User: The target is 2-C-methyl-D-erythritol 2,4-cyclodiphosphate synthase from Bacteroidota: MSYRIGFGVDYHQLVTGKKLWIGGIEIPHDKGATGHSDADVLLHAICDALLGALSLGDIGVHFPNNSDKYKDIDSKILLRETFDLIQKEGYDVVNIDSTICLERPRINPYVMKMRETIAPIVHLSVRDVSIKATTTEQMGFVGREEGLKAYATVLLEKKSENVAMGEM

The starting nanobody is: DVQLQESGGGLVQAGGSLRLSCAASGSISSLLEVGWWRQAPGKEREFVARIYLSKSIKLADSVKGRFTISIDSAENTLALQMNRLKPEDTAVYYCFAIYKEGYWGQGTQVTVSS

Structure prediction before any mutation:
């Protein structure tokens, strides 16, 4: 049985007047992330981890930022389409582990809703999507609230060839 | 927020049919994705079927050829037509939707007796 690991990292600048999307949900805050999509740092890191596990490049290869098709797009769309690519290659997701580095706001109250949003997109139970949060103790760009970042790891498993239960 | 309410579950003999419905508080055609998941006793929830962007349909391999998923725009409901039911289809069936975030219904019990 073949397993593959993937790892993704993403960063975004925080600016006043933008909505803050993390993990597929909007978090109330006076700053939000900048980018060509909704700038959801966690979903982008997960997409990169999924693509990386299969050596398919990164999110920018598949969803170019110079295309009007993806301007202001909801990153849940990117995650769904990335997952469909993984399934086309014959893989299922086993689990996701992730960490969000963000000084403010506190995101722990939102973590369960993020997991409930992400898990069905990638065909996991909630228990298989882990999201952790940390600050940098006011050090660096995260600690000064100038930006945020996320890390994601995934484990993929090659799908078994099964005869379909057959009333097709 | 999107509120989802399932209906149409019940007891049916193997080989029979059921039609599940899911009513949504907002327009179903405006949702990014709608679908059905199920959870058998002692097992984790598993994917059954989804409609993505109101047109792209995917079904789990275990239900292909037996189940059909559709949107009734006039009734603003998501439907799951389940034919040739097997005891293995016994589960609580949940409606799921993606809009601003993910939303789940409360579930409806389907029991298939042999």

Where does it sit?

Reply: On a mostly helical patch. With each chain numbered sequentially, binder Trp37, Phe96 and Trp104 gather around target Pro120, while binder Ile98 meets target Lys76 and Ile121. Binder Glu33, Glu44, Arg50 and Glu101 form salt bridges with target Arg80, Arg127, Asp84 and Lys113, respectively. All structures and binding effects here are computed, not measured.

User: The first trial combines Ile98Leu and Tyr99Asp in CDR3. Ile98 rests against target Lys76 and Ile121, and Tyr99 grazes target Asp74 and Lys76. Would this mature affinity?

Reply: Yes, predicted affinity improves, and this becomes the incumbent, the design to build on. Leu98 keeps both contacts and Asp99 gains a backbone hydrogen bond to target Lys76, though binder Glu44 loses its bond to target Ser125. An acid may suit the nearby lysine, but neither mutation can be credited alone.

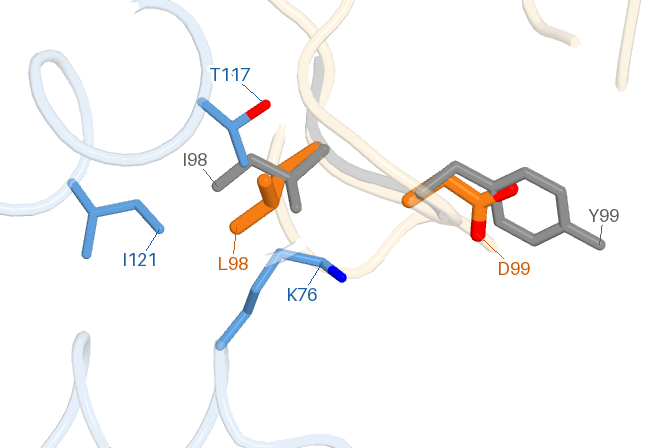
Ile98Leu and Tyr99Asp, with old side chains gray, new ones orange, and target Lys76, Thr117 and Ile121 blue. In every panel, a dashed line is a polar contact in that particular model; only those that persist from model to model count as bonds in the text.

User: Suppose Lys58Ile and Leu98Glu were present. Lys58 in CDR2 hydrogen-bonds to target Gln87, and Leu98 touches target Lys76 and Ile121. Would the binder be poorer?

Reply: Yes, far poorer in the prediction, with no reliable placement on the target. Burying a charge beside target Ile121 is a plausible cause, though removing the binder's lysine may contribute.

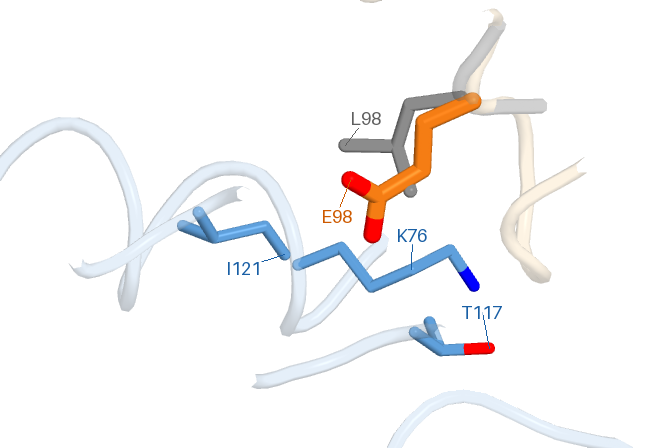
Leu98Glu laid onto the incumbent's pose, with target Lys76, Thr117 and Ile121.

User: I'm tempted to drop Leu98Asp, which replaces that same leucine alone. Would I miss a better binder?

Reply: No, drop it; predicted binding declines sharply, and no convincing complex forms. Despite target Lys76 nearby, this spot seems to need nonpolar packing.

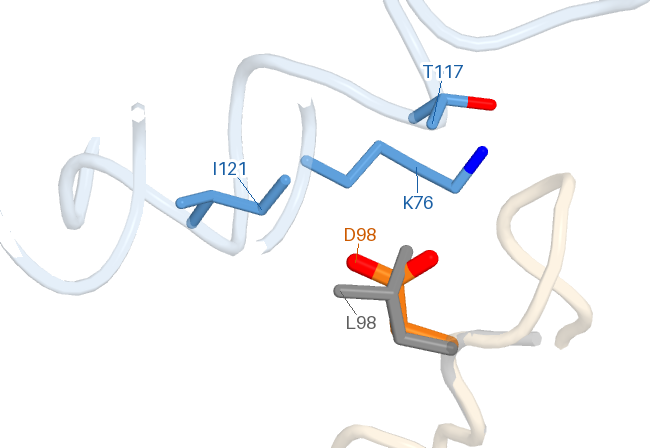
Leu98Asp laid onto the incumbent's pose, with target Lys76, Thr117 and Ile121.

User: In CDR3, Phe96 leans on target Pro120 and Lys100 makes a backbone hydrogen bond to target Lys76. What affinity change is expected for Phe96Glu with Lys100Gln?

Reply: A large predicted decrease, leaving the pose uncertain. Aromatic rings pack well against proline, so losing the ring may be responsible, although the mutations are not separated.

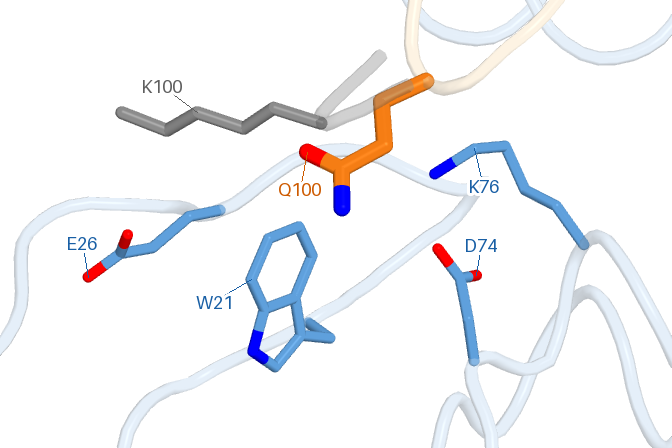
Lys100Gln with target Trp21, Glu26, Asp74 and Lys76.

User: Glu33 in CDR1 forms a salt bridge with target Arg80. Is Glu33Gln tolerated?

Reply: No, much of the predicted affinity is lost, along with any dependable pose. Glutamine is similar in size but neutral, so the charge probably matters, perhaps also offsetting repulsion between binder Arg50 and target Arg80.

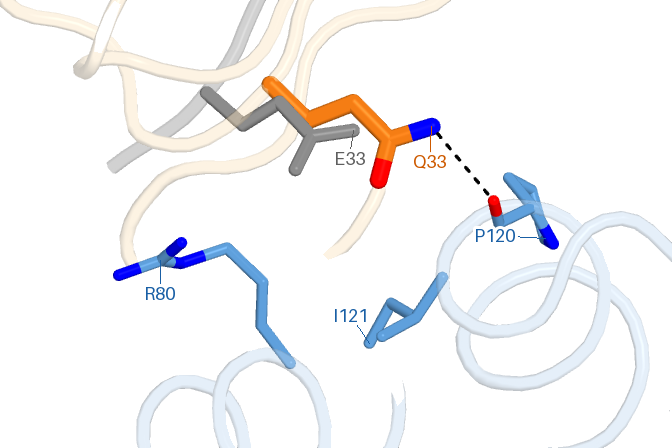
Glu33Gln with target Arg80, Pro120 and Ile121.

User: Tyr52 in CDR2 lies against target Arg80 and Glu81, hydrogen-bonding to the latter. Should Tyr52Ile go into the maturation round?

Reply: No, it is predicted to undermine binding. Ile52 retains only the contact with target Arg80, although binder Glu44 regains its bond to target Ser125. A branched side chain may cover this helix less well than a flat ring.

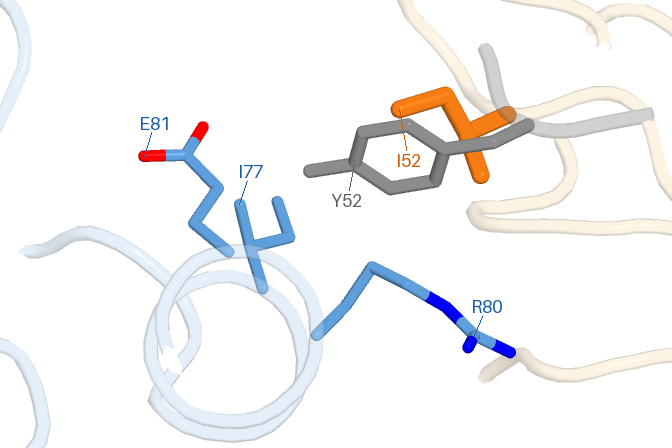
Tyr52Ile with target Ile77, Arg80 and Glu81.

User: Would Asp99Leu with Tyr103Gly mature affinity? In CDR3, Asp99 has its backbone bond to target Lys76, while Tyr103 has no steady target contact.

Reply: No, the pair erodes computed affinity. The backbone bond survives and binder Lys100 reaches target Trp21, but binder Glu101 stops packing against target Ile25 and Lys113, and binder Gly102 loses its bond to target Thr117. That suggests the loop shifts.

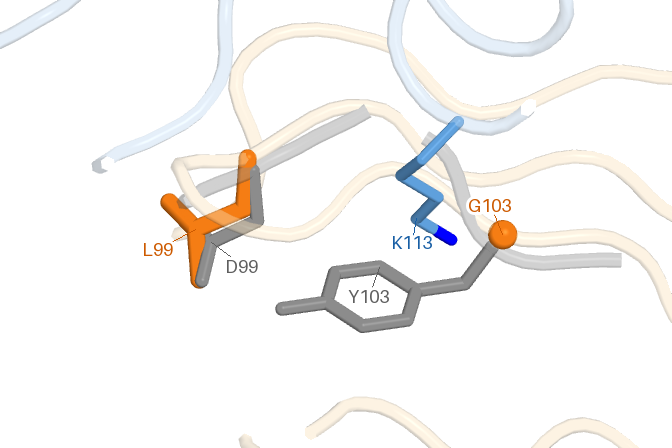
Asp99Leu and Tyr103Gly with target Lys113.

User: Suppose Leu98Tyr replaced the leucine against target Lys76 and Ile121. Would binding be poorer?

Reply: Yes, modelled binding is far poorer, with no trustworthy pose. The space that holds leucine is probably too tight for tyrosine's ring and hydroxyl.

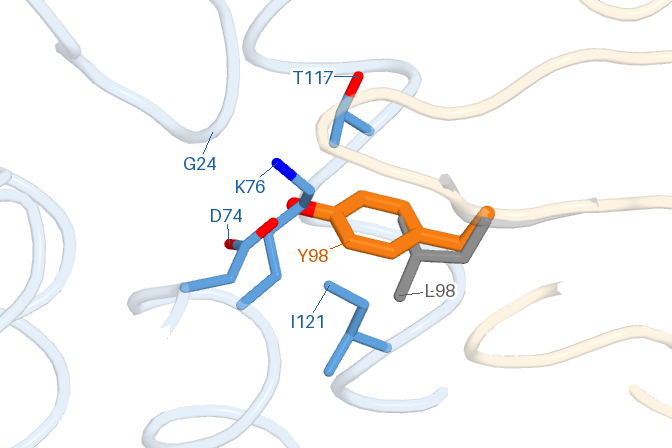
Leu98Tyr laid onto the incumbent's pose, with target Lys76, Thr117 and Ile121.

User: Phe96 contacts target Pro120, and Gly102 in CDR3 makes backbone hydrogen bonds to target Lys113 and Thr117. Would dropping the Phe96Trp and Gly102Arg pair mean missing a better binder?

Reply: No, predicted binding falls steeply and the nanobody has no clear placement. Both mutations add bulk beside the target, so either could cause crowding.

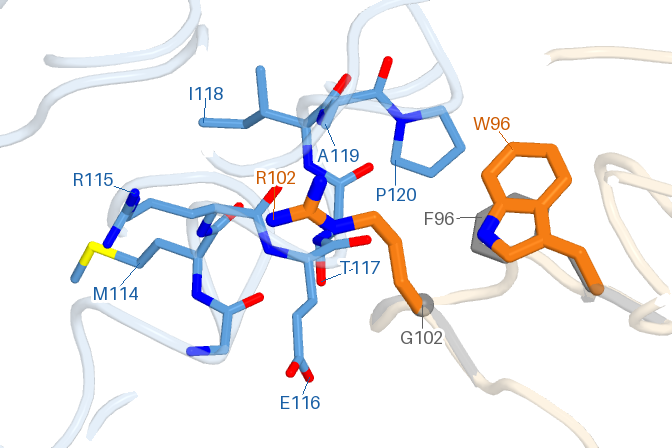
Phe96Trp and Gly102Arg laid onto the incumbent's pose, with target Lys113 through Pro120.

User: What change is expected from Asp99Glu with Tyr103Asn? Again, Asp99 has a backbone bond to target Lys76, and Tyr103 lacks a steady partner.

Reply: A large decrease in predicted affinity. Glu99 keeps the bond, Asn103 brushes target Lys113, and binder Lys100 gains contact with target Trp21. These contacts don't explain the drop.

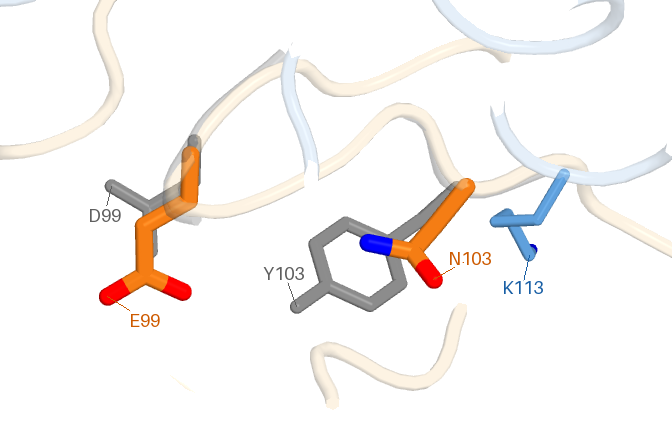
Asp99Glu and Tyr103Asn with target Lys113.

User: Ser56 in CDR2 makes no lasting target contact. Is Ser56Tyr tolerated?

Reply: Yes, with predicted affinity about unchanged. Tyrosine finds no steady partner either, which probably explains it. The incumbent keeps serine.

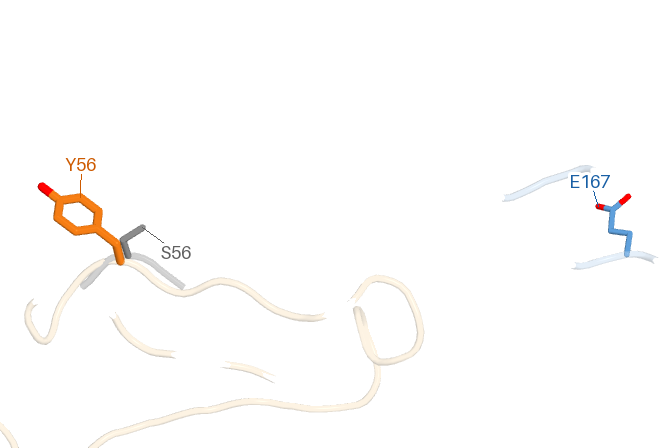
Ser56Tyr with target Glu167.

User: Glu101 in CDR3 sits against target Ile25 and Lys113, forming a salt bridge with the lysine. Should Glu101Leu go forward?

Reply: No, it weakens modelled binding. Leu101 touches both residues without the salt bridge, and binder Glu44 regains its bond to target Ser125. Bulk here may carry a cost that the charge pairing no longer offsets.

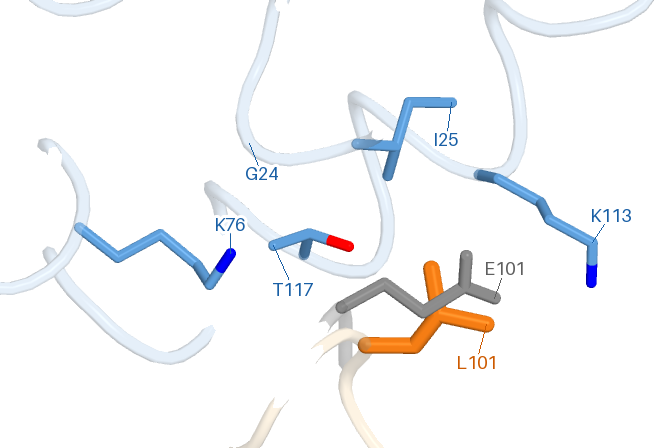
Glu101Leu with target Ile25, Lys113 and Thr117.

User: Would Glu101Gly, removing that same salt-bridging side chain, count as affinity-maturing?

Reply: Yes, predicted affinity rises, making this the incumbent. Gly101 only skims target Gly24, Ile25, Lys76 and Thr117, while binder Lys100 trades its backbone bond to target Lys76 for packing against target Trp21. The salt bridge appears dispensable, and glycine may let the loop settle more comfortably.

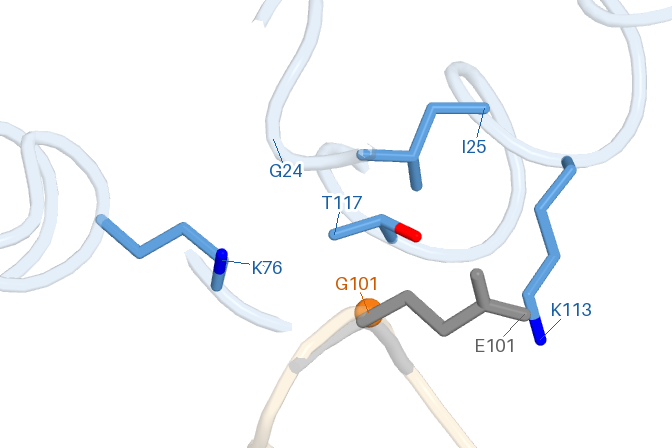
Glu101Gly with target Gly24, Ile25, Lys76, Lys113 and Thr117.

User: Suppose Gly101Pro replaced that glycine and its light contacts. Would the binder be poorer?

Reply: Yes, far poorer by prediction. Pro101 presses against target Ile25 and Lys113, and binder Lys100 recovers its bond to target Lys76. Proline's restricted backbone may strain the loop by more than those contacts repay.

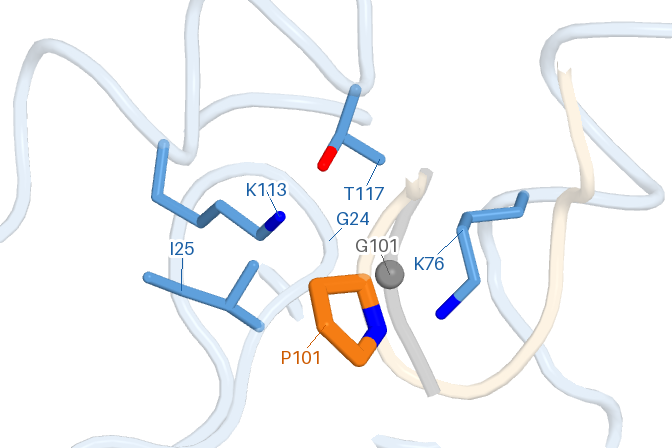
Gly101Pro with target Ile25, Lys76 and Lys113.

User: I'm tempted to skip Leu98Pro with Asp99Asn. Leu98 meets target Lys76 and Ile121, and Asp99 bonds to that lysine. Would I miss an improvement?

Reply: No, computed binding is much worse, with no credible pose. Proline may distort this stretch of backbone, though the lost charge could also matter.

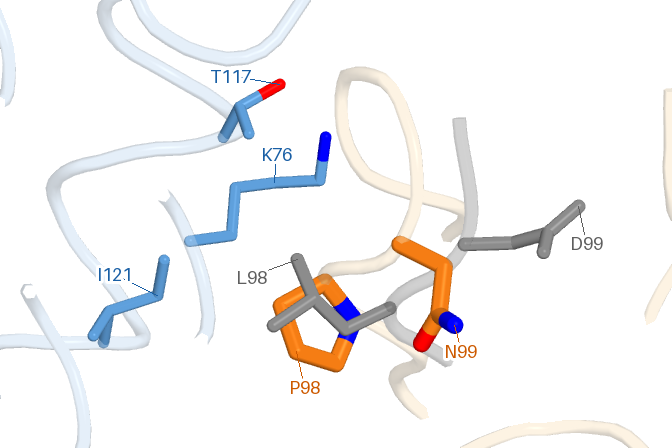
Leu98Pro and Asp99Asn laid onto the incumbent's pose, with target Lys76, Thr117 and Ile121.

User: What is expected for Tyr52Phe? The tyrosine contacts target Arg80 and hydrogen-bonds to target Glu81.

Reply: An increase in predicted affinity, so it joins the incumbent. Phe52 lies against target Ile77 and Arg80. Elsewhere, binder Tyr103 gains contact with target Lys113, and binder Glu44 loses contact with target Ser125. Taken with Tyr52Ile, this suggests that the ring matters and the hydroxyl is unnecessary.

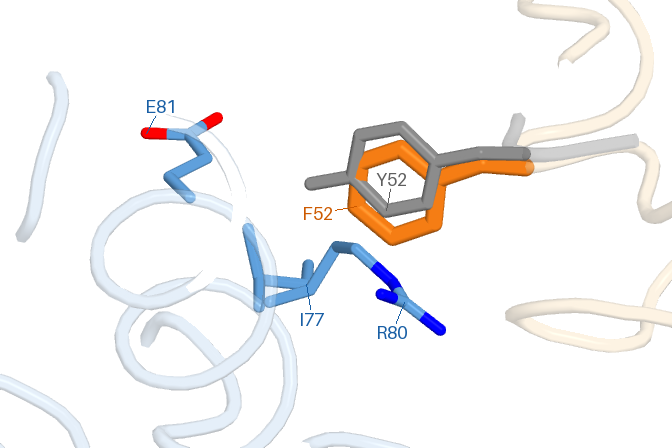
Tyr52Phe with target Ile77, Arg80 and Glu81.

User: Lys55 in CDR2 has no steady target contact, and Gly102 now has a backbone bond to target Thr117. Are Lys55Ser and Gly102Ala tolerated together?

Reply: Yes, and predicted affinity even improves, so both are kept. Ser55 has no steady partner, Ala102 lightly touches target Glu116, Thr117 and Pro120, and binder Tyr103 loses its contact with target Lys113. The added methyl may fill a small gap, but the trial doesn't isolate it.

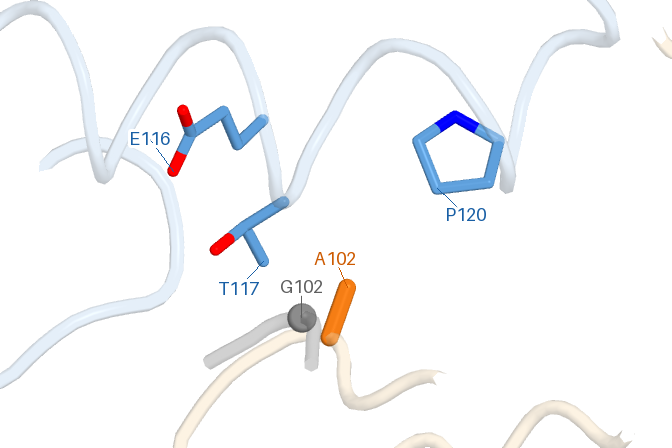
Gly102Ala with target Glu116, Thr117 and Pro120.

User: Which design is best overall?

Reply: The one carrying Tyr52Phe, Lys55Ser, Ile98Leu, Tyr99Asp, Glu101Gly and Gly102Ala. It is predicted to bind far better than the starting nanobody, with a confidently modelled interface.

Its sequence is: DVQLQESGGGLVQAGGSLRLSCAASGSISSLLEVGWWRQAPGKEREFVARIFLSSSIKLADSVKGRFTISIDSAENTLALQMNRLKPEDTAVYYCFALDKGAYWGQGTQVTVSS

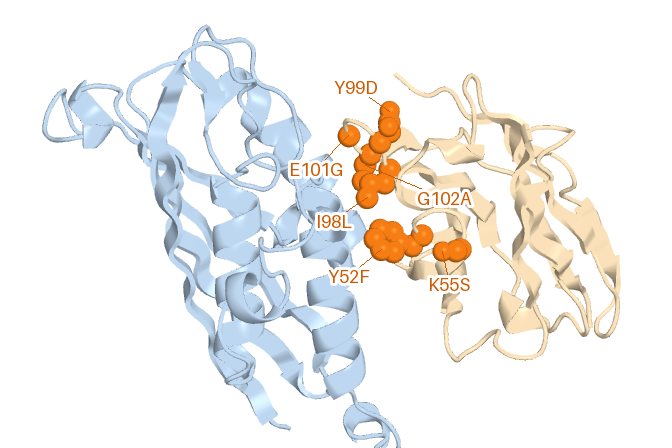
The final complex, with the target pale blue, the binder pale orange and the mutated side chains as orange spheres.

User: What does this target want from a binder?

Reply: The predictions favor nonpolar packing flanked by matched charges. Binder Trp37, Phe96 and Trp104 surround target Pro120, and binder Leu98 fits against target Lys76 and Ile121. Binder position 33 appears to need an acid facing target Arg80, and position 52 a plain aromatic ring over target Ile77 and Arg80. Binder Arg50 and Lys58 pair with target Asp84, though no trial isolates them.

In CDR3, the predictions favor keeping Asp99 and Tyr103, with small residues between them: glycine at 101 and, alongside Ser55, alanine at 102. They disfavor an acid or a large ring at 98, a neutral amide at 33, and leucine or proline at 101. On the weaker evidence of paired mutations, they also argue against proline at 98, arginine at 102 and replacing Phe96.